# Side-chain swaps in a minibinder against Fibrella glyoxalase

The target is a glyoxalase from Fibrella, possibly a single domain of the protein.

Target sequence: MMHDTSQNRDEGLLALRPEVATEPTTSNPAEAFQNGTLRPILKLQNELVLGLFRDYLTKRKQLGLEGRFARLPRPEQEAYIDHSVRTDQKFKNLLVGVVIGQFTTGEWTAFRIDEAELTRRTVQLIVQRLCSQIDLLVH

Starting 75-residue minibinder: QTFAEVLAELIALRQEYLDKVARADELRRRAGGGSREDRRELEELEDEINADGIFMIILTKRAIRVRAEELAQGQ

Co-folded model of the target and the binder:
């Protein structure tokens, strides 16, 4: 019986969330949202985020033996990821949308209260996650 | 890698960038907005131009770091 798709959607979204490493308890609401909402969603969306960035690199001819990204030393690959995500607003908004799309109604309400800070934290976590998995991007 | 080698790479990248910008400008000037193939090429060039811009930032930072290291070593 599927009478309330909004409640069913929220329950389904939460059921998909993987377990993540326990973070210390915090009184900072933005950090609590980061640990309770953003980290589980980014783990859930990991393969999609990798695929989107790999597609981003492919369209710019940055992969393969002749691709400049693939030939950079690791610290400069990390700098490229950071610059790409932070300065390409269209791509940044796409990646942030992938995360927001997994929010329950309550999570969206909480996000709106501190949207600028929580967007910044979302971008930071995306960059960190991509940088930690560069081998999966270039292979 | 020496400062001179990094600078040579940066100069070459800048030329590639400028060539792509010139081609993109040519495609934008075509009467009637160009063909579907022209629009695809323009989109690809715009992506590559963006990437080249980021790489120029990366290579500029590398050049600065390498030169500072050479000066510290008395070169």
């Amino acid at each position: 019986m599927m009478h309330d798709t909004s409640q069913n959607r929220d329950e389904g979204l939460l059921a998909l969330r993987p377990e993540v490493a326990t973070e210390p308890t915090t009184s900072n609401p933005a950090e609590a949202f980061q640990n309770g909402t953003l980290r589980p969603i980014l783990k859930l969306q990991n393969e999609l985020v990798l695929g989107l960035f790999r597609d981003y690199l492919t369209k710019r001819k940055q992969l393969g033996l002749e691709g400049r990204f693939a030939r950079l030393p690791r610290p400069e690959q990390e700098a490229y990821i950071d610059h790409s995500v932070r300065t390409d607003q269209k791509f940044k908004n796409l990646l942030v949308g992938v995360v927001i799309g997994q929010f329950t109604t309550g999570e969206w309400t909480a996000f709106r209260i501190d949207e600028a800070e929580l967007t910044r934290r979302t971008v930071q976590l995306i960059v960190q996650r991509l940088c930690s998995q560069i081998d999966l991007l270039v292979h | 890698q020496t400062f001179a080698e990094v600078l040579a790479e940066l100069i070459a990248l800048r030329q590639e960038y400028l060539d792509k910008v010139a081609r993109a400008d040519e495609l934008r000037r075509r009467a009637g907005g160009g063909s579907r193939e022209d629009r695809r090429e323009l989109e690809e060039l715009e992506d590559e131009i963006n990437a080249d811009g980021i790489f120029m930032i990366i290579l500029t930072k590398r050049a600065i770091r390498v030169r500072a290291e050479e000066l510290a070593q008395g070169q």

The target's site is mostly helical. It includes a basic stretch (K59, R60, K61), two further arginines (R68, R71), aromatic and nonpolar residues (Y56, F69, L72, P73, Y80, H83), and the acids E76 and D88. The binder meets it mainly through helix 2.

All structures and binding changes here are computational predictions, not laboratory measurements. Every swap is in the binder, and each mutant is compared with the baseline, the best design so far.

## 1. I54Q and I58M

In helix 2, I54 rests against target Y80, H83 and S84, and I58 against target E76 and Y80. Swap in I54Q and I58M and the design ends up a far weaker binder in the prediction.

Q54 hydrogen-bonds to target H83 but leaves S84, while M58 adds target L72. Burying a polar amide may cost more than the bond returns, though neither swap is tested alone. Both are dropped.

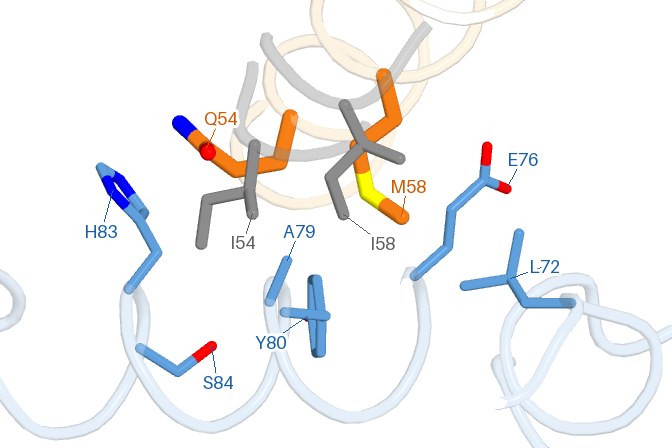
I54Q and I58M near target L72, E76, Y80 and H83, with old side chains gray, new ones orange and target residues blue. Throughout, dashed lines are the polar contacts of just the one model drawn; some don't hold up in repeat predictions, and the text doesn't count them.

## 2. L13E

L13, in helix 1, only grazes target R68. For binding to the target, L13E is predicted to be neutral.

Binder E13 and D52 form salt bridges with that arginine, but binder E16 loses its own, and F55 slips off target Q62 and F69. The arginine seems simply to trade partners. L13 stays.

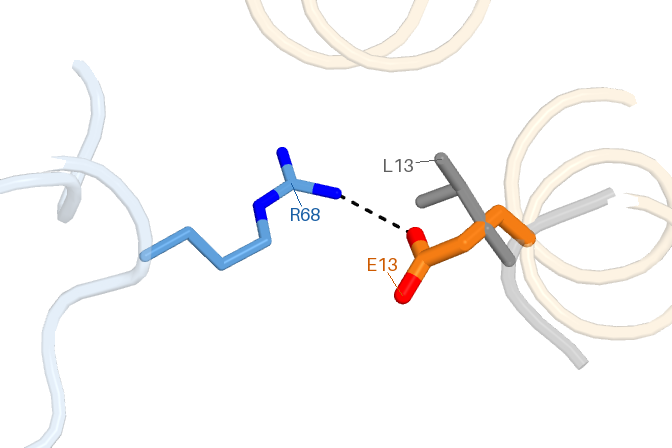
L13E beside target R68.

## 3. D47E and A51K

D47 forms a salt bridge with target R60, and A51 lies against target R60 and Q62. The modelled consequence of D47E with A51K is greatly weakened binding.

E47 merely brushes target K59 and K90. K51 reaches target Y56 and Y80, but binder E48 loses target K61. The long lysine may disturb both salt bridges, although the longer acid could also be responsible. Neither is kept.

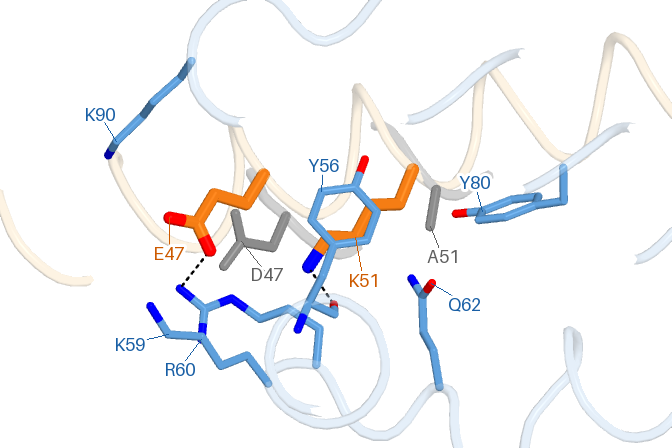
D47E and A51K among target Y56, K59, R60, Q62 and Y80.

## 4. A51G

This swap removes the methyl group that touches target R60 and Q62. Predicted affinity for the A51G mutant goes up.

G51 makes little contact itself, and binder F55 loses target Q62 and F69. However, binder D47 gains packing with target K59, binder R62 with target E76, and binder D52 pairs with target R68. Less bulk probably lets the helix settle more favorably. A51G enters the baseline.

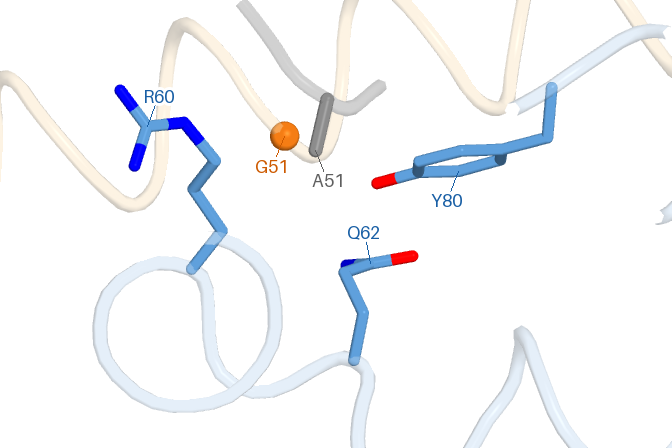
A51G facing target R60, Q62 and Y80.

## 5. E48A and N50D

E48 makes a salt bridge with target K61, and N50 hydrogen-bonds to target Y56 and R60. The E48A, N50D mutant looks like a worse binder than the baseline in the prediction.

A48 scarcely reaches the basic stretch. D50 touches target R60 without either hydrogen bond and sits near the like charge of target D88. Lost pairing and added repulsion could both contribute, and the baseline stands.

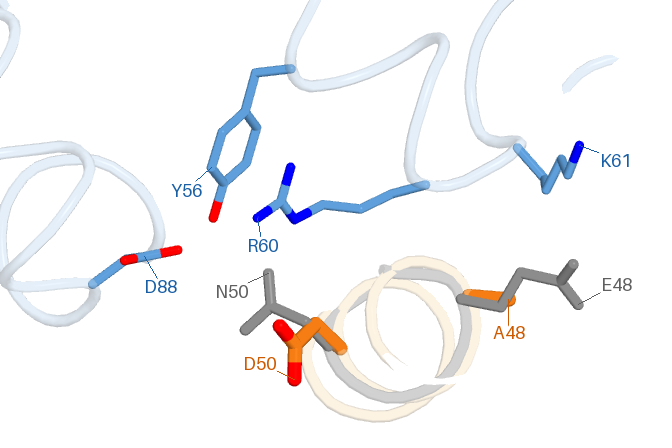
E48A and N50D with target Y56, R60, K61 and D88.

## 6. R62F

R62, further along helix 2, lies against target E76 in a salt bridge. Swap in R62F and the design is predicted to bind more strongly.

F62 covers target P73 and E76. Binder E9 now pairs with target R71, L13 meets target R68, and the G51 backbone bonds to target Q62, while binder D52 loses its salt bridge. A ring against proline plausibly offers more than an exposed ion pair. R62F joins A51G in the baseline.

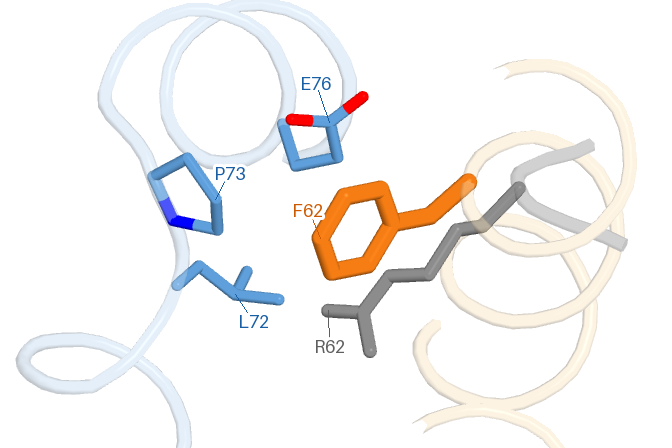
R62F near target L72, P73 and E76.

## 7. E48F

E48 leans on target R60 and K61, pairing with the lysine's charge. For binding to the target, E48F is computed to be highly detrimental.

F48 finds no lasting partner and the binder shifts. Binder E46 and N50 pick up polar contacts, but helix 1 loses target R68 and R71. The glutamate may help hold the binder in register, and it is retained.

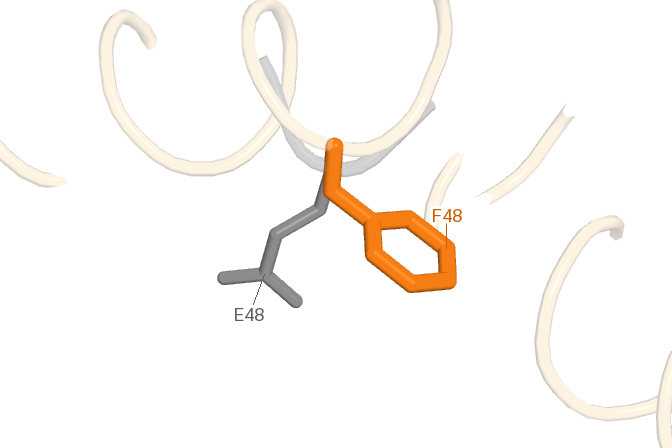
E48F with the old binder laid onto the new pose, and no target residue near enough to draw.

## 8. E48D

This swap shortens the same glutamate, which touches target R60 and K61, while keeping its charge. The expected consequence of E48D is much weaker binding.

D48 still pairs with target K61 but no longer rests on R60, and the binder's G51 backbone loses target Q62. Charge alone appears insufficient; shorter reach or aspartate's poorer helix propensity may matter. E48 stays.

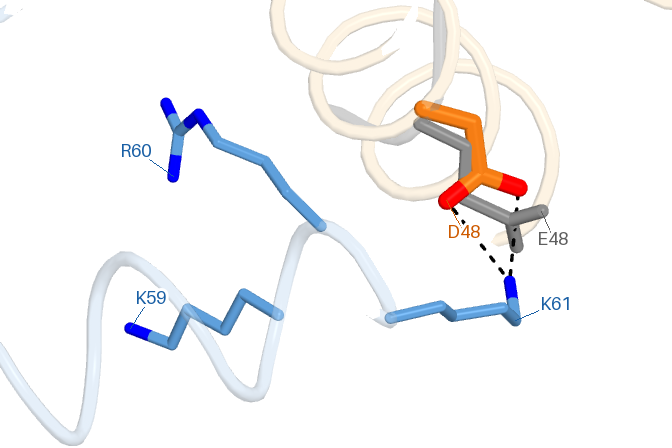
E48D beside target K59, R60 and K61.

## 9. F62N

The F62 ring lies over target P73 and E76. Predicted affinity for the F62N mutant goes down sharply.

N62 keeps only target E76. This supports the idea that covering the proline is valuable, a job poorly suited to a small polar amide. F62 remains.

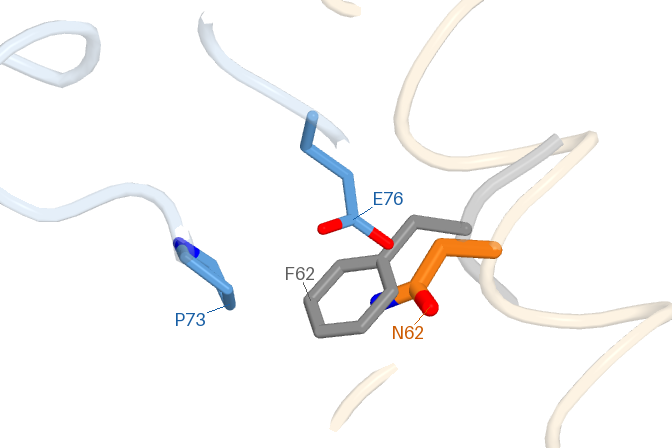
F62N next to target P73 and E76.

## 10. F55K

F55 sits mid-interface among target R68, L72 and Y80. In the prediction, the F55K mutant looks like a far worse binder than the baseline.

The binder cannot be placed reliably, so there are no new contacts to interpret. A positive charge is probably unwelcome in a largely nonpolar pocket edged by arginine. The swap is discarded.

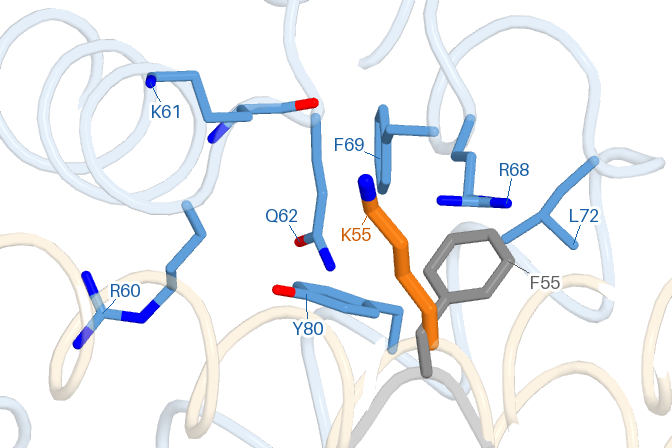
F55K laid onto the earlier pose, amid target R68, F69, L72 and Y80.

## 11. G51Y and I57S

G51 bonds through its backbone to target Q62, and I57 touches target H83. Swap in G51Y and I57S and the binder ends up with far lower predicted affinity.

No trustworthy arrangement of the complex emerges. Tyrosine may be too bulky here, and serine may give up useful packing, but their effects cannot be separated. Neither carries forward.

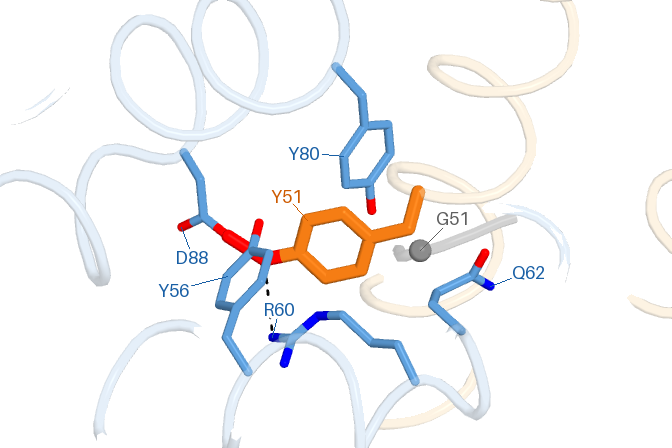
G51Y with target Y56, R60, Q62, Y80 and D88.

## 12. G51N

Here G51, with its backbone bond to target Q62, changes alone. For binding to the target, G51N is predicted to be detrimental.

N51 contacts target R60 and hydrogen-bonds to Y80, yet its neighbors pay: binder D47 and E48 lose packing with target K59 and K61, and binder N50 its bond to target R60. Even a modest side chain seems to disturb this cluster. Glycine stays.

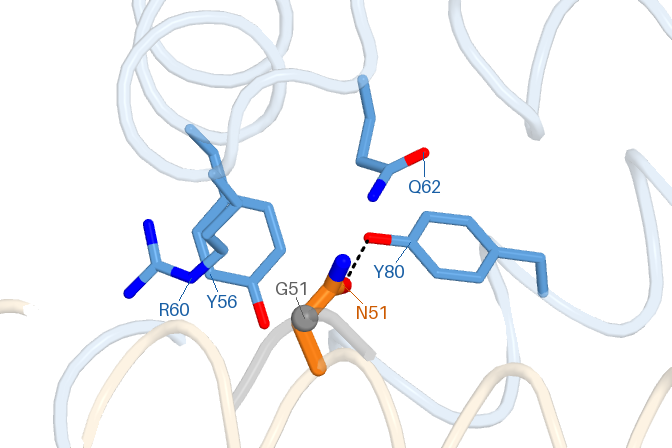
G51N among target Y56, R60, Q62 and Y80.

## 13. A31P and F55M

A31 lies in a binder loop with no lasting target contact, while F55 touches target R68, L72 and Y80. The computed consequence of A31P with F55M is strengthened binding.

M55 keeps those partners and adds target F69, and the G51 backbone bond moves from target Q62 to Y80. P31 remains off the interface. Flexible methionine may fit the pocket better, and proline may stiffen the loop; neither can take sole credit. Both enter the baseline.

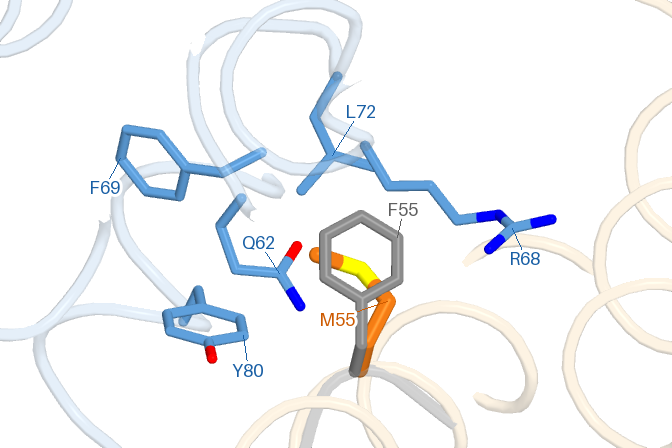
F55M surrounded by target R68, F69, L72 and Y80.

## 14. L59I

L59 only skims target R68 and L72. Predicted affinity for the L59I mutant stays about the same.

I59 is equally peripheral, although binder E9 gains packing with target R68. A conservative change at the rim probably alters little. The baseline keeps L59.

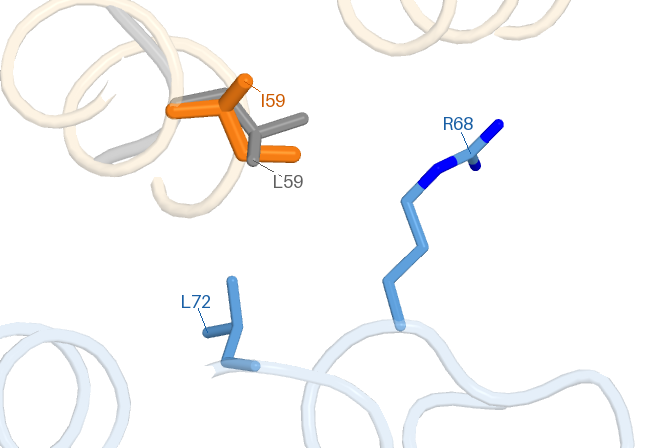
L59I near target R68 and L72.

## 15. E48V and I54V

E48 pairs with target K61, and I54 rests on target Y80, H83 and S84. As modelled, the E48V, I54V mutant looks like neither a better nor a worse binder than the baseline.

V48 lies against target R60 and K61 without a salt bridge. V54 keeps the two rings but loses target S84, and binder N50 loses its bond to target Y56. Packing may substitute for charge at position 48, or the swaps may offset each other. Neither is adopted.

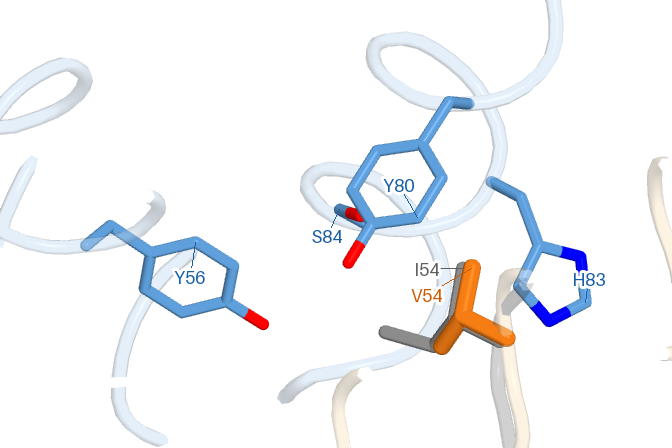
I54V with target Y56, Y80, H83 and S84.

## 16. E44I and E48W

E44 has a glancing contact with target K59, a helical turn from where E48 pairs with target K61. Swap in E44I and E48W and the design is expected to be a much weaker binder.

Neither new residue holds a target contact. Binder E46 and N50 gain partners while E9 and L13 lose theirs on target R68 and R71. The resemblance to E48F points toward the bulky ring, without clearing E44I. Both are dropped.

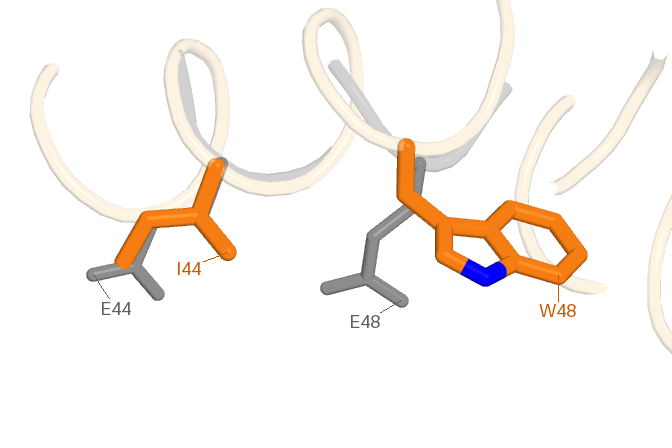
E44I and E48W with the old binder laid onto the new pose, and no target residue within drawing range.

## The resulting design

The best design carries A31P, A51G, F55M and R62F. It is predicted to bind far better than the start, with a confidently modelled interface.

Final sequence: QTFAEVLAELIALRQEYLDKVARADELRRRPGGGSREDRRELEELEDEINGDGIMMIILTKFAIRVRAEELAQGQ

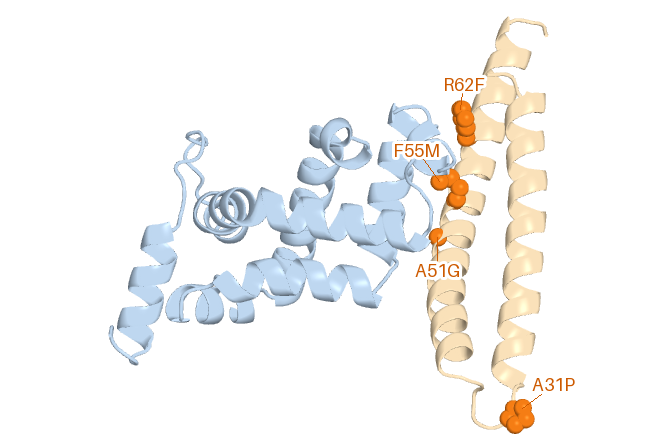
The final complex, with the target pale blue, the binder pale orange and side chains that differ from the start as orange spheres.

## What the target wants

The predictions favor a nonpolar stripe on helix 2: I54, I57 and I58 along the target helix bearing Y80 and H83, M55 in the pocket by target F69 and L72, and F62 over target P73. The evidence for methionine comes only in company with A31P. Glycine is the preferred residue of those tried at binder position 51, probably because it leaves room for a close approach.

Around this stripe, the favored design has polar partners: D47 and E48 for the target's basic stretch, N50 for target Y56 and R60, E9 and E16 for target R68 and R71, and R65 for target E76. Binder position 48 seems to depend on shape as well as charge, since valine is tolerated alongside I54V while aspartate fares badly.

The predictions argue against large rings at binder position 48, added bulk at 51, lysine at 55 and a small polar residue at 62. Less certainly, because they come from paired swaps, they disfavor polar residues at 54 and 57 and an acid near target D88. A new hydrogen bond or salt bridge is best judged together with the contacts it displaces.